Target, a Deinococcus TY-Chap central domain-containing protein: MTQPSSPLVEKYAAILTEEGYTATVDSEGDLYFRVEGGHYFLRVNEDDTLSFILLYPNFYGIKSDADRRRALEVASEVNTRVKLVKVFVANNDTQASVEVLLANESDFRTVFARALGQLRAGVTRFREIVRERAEWPHNVLKA

Starting binder, a nanobody of 113 residues: EVQLVESGGGVVQPGGSLRLSCVASRIFSNMVVMAWYRQTPGNQRDWLATIFLDGFTKYADSVKGRFTVSRDNAKNTVYLQMNSLRPEDTALYYCRDKIYGYWGQGTLVTVSS

A model of the two together, with the target as the first chain:
């Protein structure tokens, strides 16, 4: 039997659709959306309706200890420089999240795009740094 | 090439308890979003519970208060603790990685007097 979605999840899904995102609420009540090939979750805690979390899981693969060390170092650098976003490694997954507190539920529409922008800026910066370091292996003596 | 393996099913009396395990292969799953389902013959799989990597959980109304999902990242394992079991809980129980869409093979739970 399909679990009914919460009213707030449905409200936010409608707002995302109105704003031009491809938004889906699945049969388990999880809200997803896609932007430029990225697959994101929007999580709402019904016990705390004055907040939401954007989550972008598994955006960088960890196959080795070297990958893990790199991801941890780059995540720390990004978190120092990019507002709002948290980039982190847990259970061999590299994730980015933005956790937002709201004064009113009606503020979601006005803050969502900026919050997503900061999350995506963090992911972009992470990828840039990783690419720059991969391009330097032949010049390790200059690093 | 086995991605997810459920275990812990068995036969139990009404009011009893069981703990199911779902071991995920680290090659295929980091357990970012994991969920439990159950299925009876001739029916669709019913969602029961979801657990996120940070420990956030959600439950279907039918099992809220009786079932608890948890995780042990060191063992790459998700658990379903089932208490106060009823005959209508008799089903094949599956875990699923919701990021990649993997399903386990299922483990059978039978609640009978």
């Amino acid at each position: 039997m399909t679990q009914p979605s919460s009213p707030l999840v449905e409200k936010y899904a409608a707002i995302l659709t109105e704003e031009g995102y491809t938004a889906t609420v699945d049969s388990e009540g999880d809200l997803y959306f896609r932007v430029e090939g990225g697959h994101y979750f929007l999580r709402v805690n019904e016990d705390d309706t004055l907040s939401f979390i954007l989550l972008y899981p598994n955006f960088y693969g960890i196959k080795s200890d070297a990958d893990r060390r790199r991801a941890l170092e780059v995540a720390s650098e990004v978190n120092t420089r990019v507002k709002l976003v948290k980039v982190f490694v847990a259970n061999n997954d590299t994730q980015a999240s933005v956790e937002v507190l709201l004064a009113n539920e009606s503020d979601f529409r006005t803050v969502f795009a900026r919050a997503l922008g900061q999350l995506r800026a963090g992911v972009t910066r992470f990828r840039e740094i990783v690419r720059e370091r991969a391009e330097w292996p032949h010049n390790v003596l200059k690093a | 090439e086995v991605q997810l393996v459920e275990s812990g099913g068995g036969v139990v009396q009404p009011g009893g308890s069981l703990r199911l395990s779902c071991v995920a292969s680290r090659i295929f799953s980091n357990m970012v979003v994991m969920a439990w389902y159950r299925q009876t013959p001739g029916n669709q799989r019913d969602w029961l519970a979801t657990i996120f990597l940070d420990g956030f959980t959600k439950y279907a109304d039918s099992v809220k208060g009786r079932f608890t999902v948890s995780r042990d990242n060191a063992k790459n394992t998700v658990y379903l603790q089932m208490n106060s079991l009823r005959p209508e809980d008799t089903a094949l129980y599956y875990c699923r990685d919701k990021i990649y869409g993997y399903w386990g093979q299922g483990t059978l739970v039978t609640v009978s007097s």

The site is mostly strands, with flanking loops. It includes the target's nonpolar Phe41, Leu55 and Phe88, charged Asp26, Glu28, Asp30 and Arg43, and loop residues Asn58, Asn91 and Asn92. Numbering is sequential along each chain and follows no antibody scheme. All structures and binding effects here are computed, not measured.

Each round edits the binder and compares it with the reference, the best design so far.

## Round 1: positions 30 and 52

The edits are p.Asn30Gln and p.Phe52Asp. In CDR1, Asn30 hydrogen-bonds to the target's Asn91 and Asn92 and touches Asp93. In CDR2, Phe52 rests on the target's Phe41, Arg43 and Leu55.

The model expects binding to fall sharply and cannot place the variant reliably. Putting a charge against a largely nonpolar patch is a plausible cause, though Gln30 may contribute.

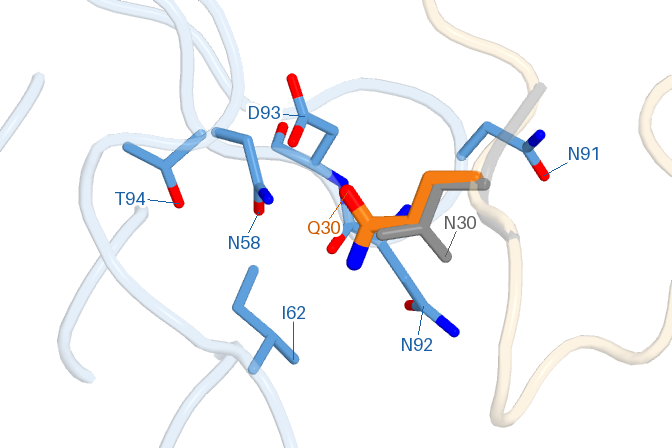
p.Asn30Gln overlaid on the reference pose, with the old side chain gray, the new one orange and target residues, including Asn91, Asn92 and Asp93, blue. These views use one predicted model apiece and draw its polar contacts as dashes; the text goes by what most predictions agree on, which may be fewer bonds.

## Round 2: position 52

Alone, p.Phe52Trp enlarges the ring lying on the target's Phe41, Arg43 and Leu55.

Predicted recognition of the target is better, and this variant becomes the reference. Trp52 keeps the same partners, probably covering them more fully with its broader ring.

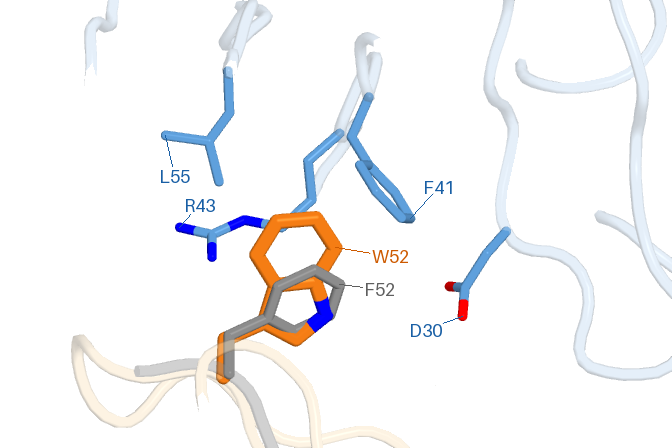
p.Phe52Trp with target Phe41, Arg43 and Leu55.

## Round 3: positions 30, 54 and 58

This round combines p.Asn30Tyr, p.Asp54Tyr and p.Lys58Leu. Asn30 now hydrogen-bonds to the target's Asn58 and Asp93. In CDR2, Asp54 pairs with target Arg43, while Lys58 pairs with target Asp30 and bonds to the Glu28 backbone.

Against the reference, computed binding is far worse, with no dependable pose. Removing two salt bridges could explain this, as could crowding by Tyr30.

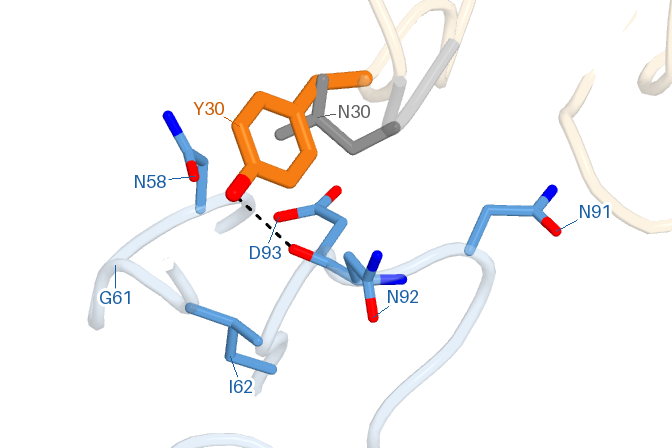
p.Asn30Tyr with target Asn58, Asn91, Asn92 and Asp93.

## Round 4: positions 28, 33 and 53

The edits are p.Phe28Thr and p.Val33Ile in CDR1, and p.Leu53Phe in CDR2. Phe28 touches the target's Ser64 and Asn92, Val33 has no lasting contact, and Leu53 meets target Ala90 and Asn91.

From what the model says, the combination likely enhances binding, so all three carry forward. Thr28 loses contact, but Ile33 reaches target Phe41 and Phe53 settles on target Leu55, Phe88 and Gln95. Fuller nonpolar packing probably helps, though this round cannot apportion credit.

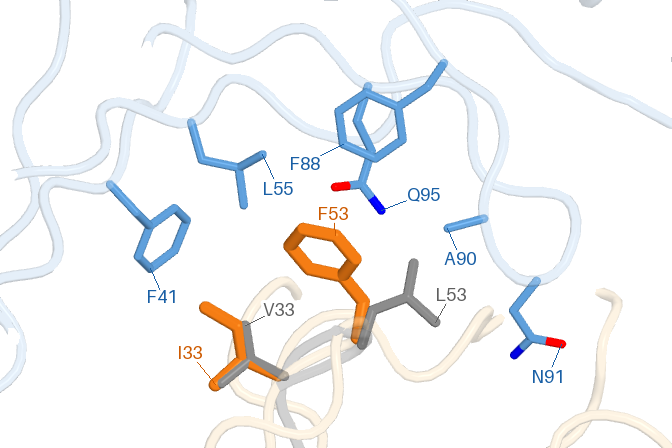
p.Leu53Phe and p.Val33Ile with target Phe41, Leu55, Phe88 and Gln95.

## Round 5: positions 53 and 56

Here p.Phe53Ser removes the ring on target Leu55, Phe88 and Gln95, and p.Phe56Trp enlarges the CDR2 ring on target Arg43 and Asn45.

The model expects binding to hold about level, and the reference stays. Ser53 only grazes Gln95, and Trp56 keeps just Arg43. These contacts do not explain why so little changes.

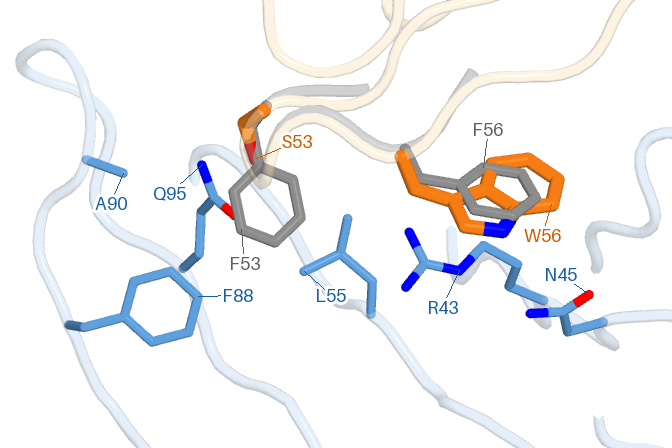
p.Phe53Ser and p.Phe56Trp with target Arg43, Asn45, Leu55, Phe88 and Gln95.

## Round 6: positions 53, 58 and 100

The edits are p.Phe53Trp, p.Lys58Trp and p.Tyr100Ile. Phe53 covers target Leu55, Phe88 and Gln95, Lys58 engages target Glu28 and Asp30, and CDR3's Tyr100 hydrogen-bonds to target Asn58.

Predicted recognition is much poorer. Trp53 trades Leu55 for Ala90 and bonds to Gln95. Trp58 keeps the Glu28 backbone bond but cannot form a salt bridge, and Ile100 makes no stable contact. The lost polar pairings are plausible causes, but neither is isolated.

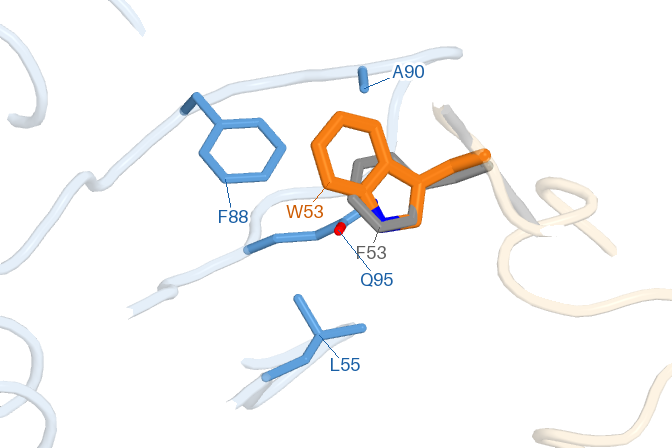
p.Phe53Trp with target Leu55, Phe88, Ala90 and Gln95.

## Round 7: positions 31 and 53

This round pairs p.Met31Glu with p.Phe53Lys. CDR1's Met31 only brushes target Asn91, while Phe53 lies on target Leu55, Phe88 and Gln95.

Computed binding is far worse than the reference's. Glu31 bonds to Asn91, but Lys53 touches only Ala90, and neighboring CDR1 contacts with target Asn92 and Asp93 are lost. A charge may suit the nonpolar patch poorly, or Glu31 may unsettle the loop.

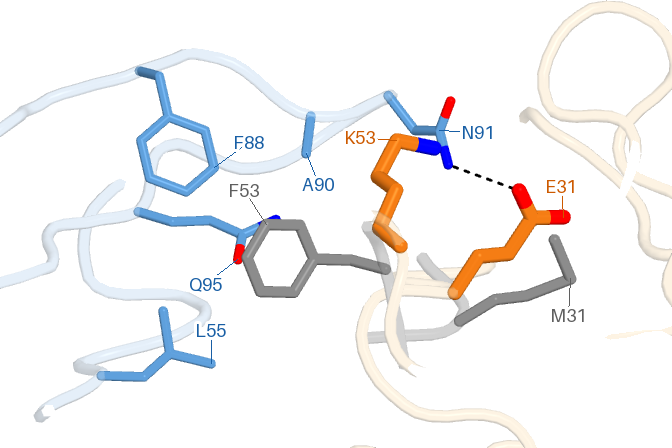
p.Phe53Lys and p.Met31Glu with target Leu55, Phe88, Ala90 and Asn91.

## Round 8: positions 28, 30 and 56

The edits are p.Thr28Gly, p.Asn30Ser and p.Phe56Tyr. Thr28 has no regular partner, Asn30 engages target Asn91, Asn92 and Asp93, and Phe56 lies against target Arg43 and Asn45.

By the model's account, the set likely has little effect on binding, and it is not kept. Tyr56 adds a bond to the target's Glu46 backbone, and binder Ser29 gains one to Asn91. Ser30 makes only glancing contacts and Gly28 none that last, so gains and losses may cancel.

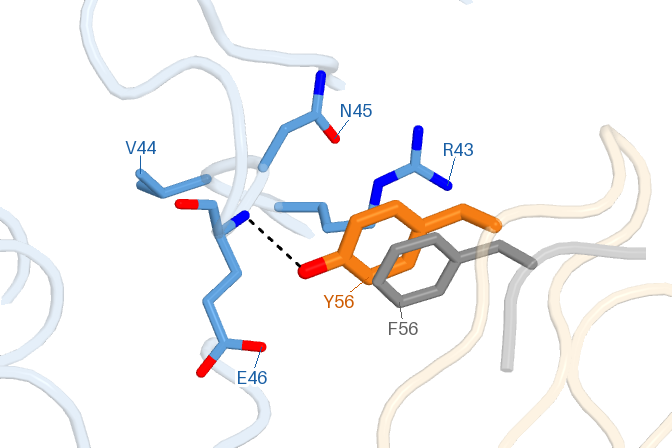
p.Phe56Tyr with target Arg43, Val44, Asn45 and Glu46.

## Round 9: position 98

In CDR3, p.Lys98Tyr replaces a lysine that forms salt bridges with the target's Asp26, Glu28 and Asp30.

The model expects binding to fall steeply and finds no trustworthy pose. This acidic cluster probably needs a positive partner, which tyrosine cannot supply.

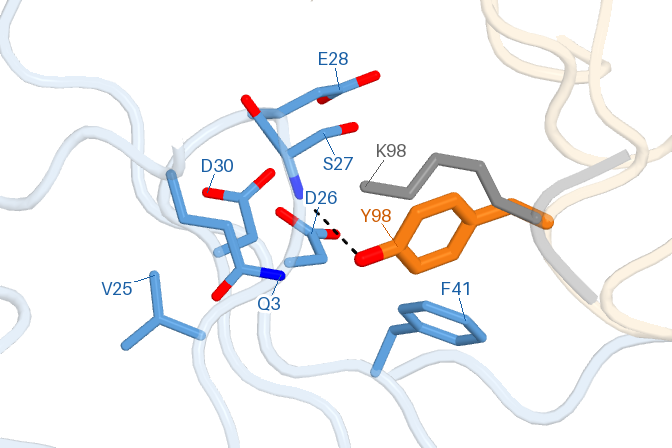
p.Lys98Tyr with target Asp26, Glu28 and Asp30.

## Round 10: position 53

With p.Phe53Leu, the starting residue replaces the ring on target Leu55, Phe88 and Gln95.

Predicted recognition is poorer. Leu53 returns to Ala90 and Asn91, suggesting that phenylalanine contributed in round 4 by reaching the nonpolar patch. Serine's tolerance alongside Trp56 in round 5 cautions against calling the ring indispensable.

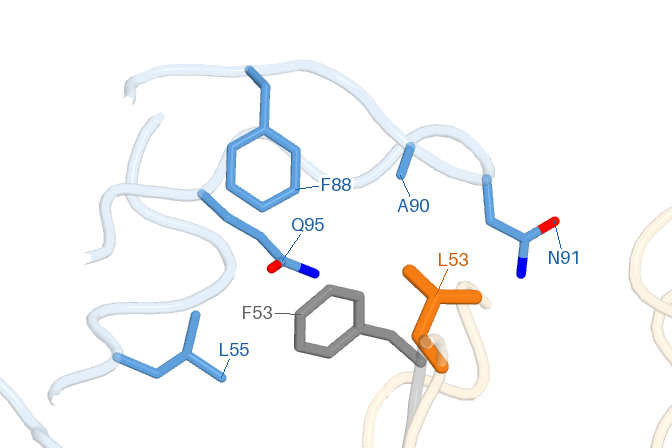
p.Phe53Leu with target Leu55, Phe88, Ala90, Asn91 and Gln95.

## Round 11: position 26

The edit p.Arg26Tyr changes a CDR1 residue that hydrogen-bonds to target Asn91.

Set against the reference, modelled binding is worse. Tyr26 bonds to and leans on target Asn92 instead, and the binder's framework Asn76 also loses its Asn91 bond. The new contact apparently does not make up for those losses.

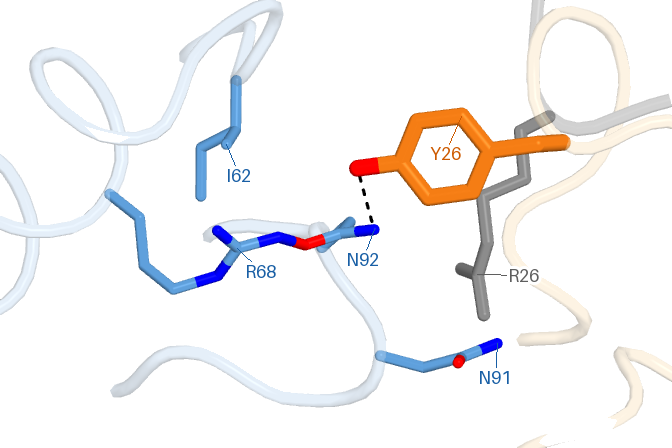
p.Arg26Tyr with target Asn91 and Asn92.

## Round 12: positions 30 and 56

This round applies p.Asn30Ser and p.Phe56Tyr with Thr28 retained. Asn30 engages target Asn91 through Asp93, and Phe56 touches target Arg43 and Asn45.

The model indicates that the pair likely enhances binding, and both edits enter the reference. Ser30 bonds to target Asn58 and touches Ala90, while binder Ser29 bonds to Asn91. Tyr56 keeps its packing and bonds to the target's Val44 and Glu46 backbone. Neither edit is isolated, but comparison with round 8 suggests that Gly28 cancels their benefit, perhaps by loosening CDR1.

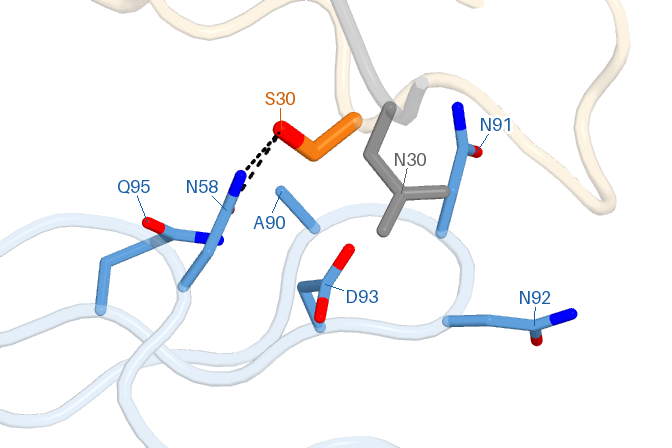
p.Asn30Ser with target Asn58, Ala90 and Asn91.

## Round 13: position 52

The edit p.Trp52Met puts a flexible chain in place of the ring on target Phe41, Arg43 and Leu55.

The model expects a large fall in binding. Met52 misses Leu55, and binder Arg26 and Ser29 lose their bonds to target Asn91. A broad, rigid ring probably both covers this patch and steadies the pose.

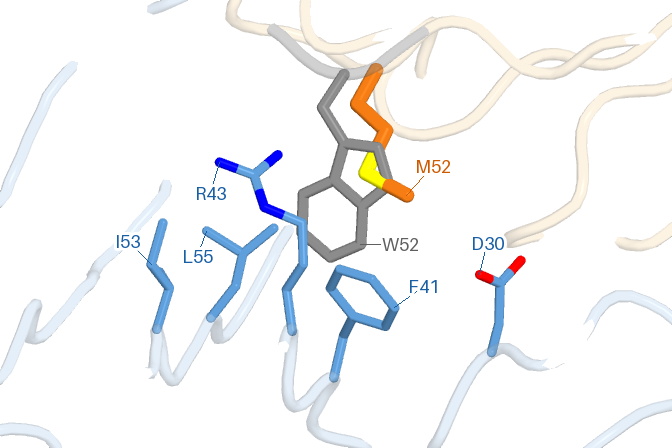
p.Trp52Met with target Phe41, Arg43 and Leu55.

## Round 14: positions 30, 53 and 98

The edits are p.Ser30Asn, p.Phe53Met and p.Lys98Tyr. Ser30 meets target Asn58 and Ala90, Phe53 now covers target Ile53, Leu55 and Phe88, and Lys98 pairs with the acidic cluster.

Predicted recognition is far poorer, and the pose is uncertain. Losing Lys98 did as much alone in round 9, so little can be inferred about the other edits.

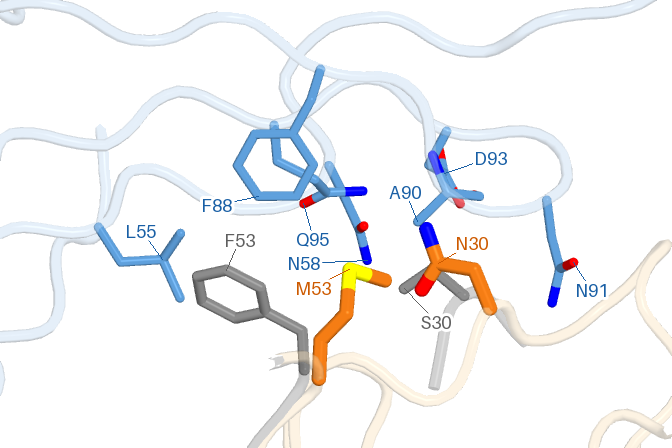
p.Ser30Asn and p.Phe53Met overlaid on the reference pose, with target Leu55, Asn58, Phe88 and Ala90.

## Round 15: position 99

In CDR3, p.Ile99Val shortens a side chain touching target Phe41, Pro57 and Asn58.

Computed binding is worse than the reference's. Val99 no longer reaches Asn58, and binder Arg26 and Ser29 lose their bonds to target Asn91. Isoleucine's extra carbon may help seat the binder.

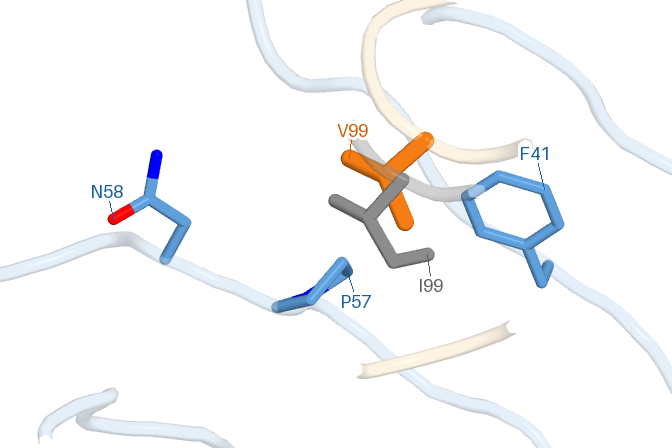
p.Ile99Val with target Phe41, Pro57 and Asn58.

## The resulting design

The round 12 design is the best overall, with a confidently modelled interface and far better predicted binding than the start. It carries p.Phe28Thr, p.Asn30Ser, p.Val33Ile, p.Phe52Trp, p.Leu53Phe and p.Phe56Tyr.

Its sequence: EVQLVESGGGVVQPGGSLRLSCVASRITSSMVIMAWYRQTPGNQRDWLATIWFDGYTKYADSVKGRFTVSRDNAKNTVYLQMNSLRPEDTALYYCRDKIYGYWGQGTLVTVSS

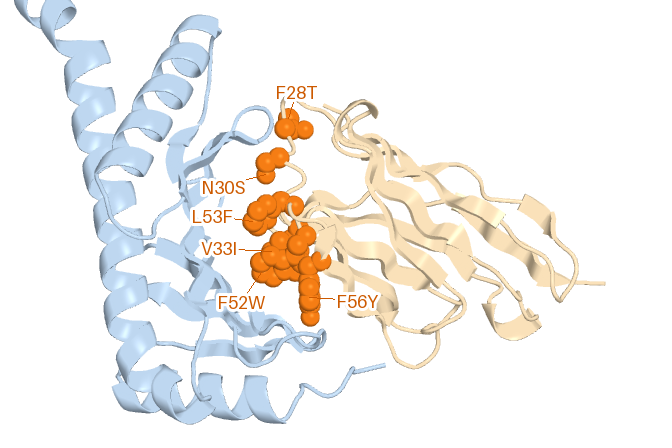
The final complex, with the target pale blue, the binder pale orange and side chains that differ from the start as orange spheres.

## What the target asks for

The predictions favor nonpolar coverage of the target's Phe41, Leu55 and Phe88, with tryptophan at binder position 52, phenylalanine over leucine at 53, and isoleucine over valine at 99. They also favor Lys98 facing the acidic cluster and Arg26 bonding to target Asn91.

Support for the binder's Ile33, Ser30 and Tyr56 comes only from combined edits. The same holds for keeping its Asp54 and Lys58 salt bridges and Tyr100 hydrogen bonds.

On these predictions, avoid losing the charge at binder position 98 or the ring at 52. Treat charges at 52 or 53, and glycine at 28, with suspicion.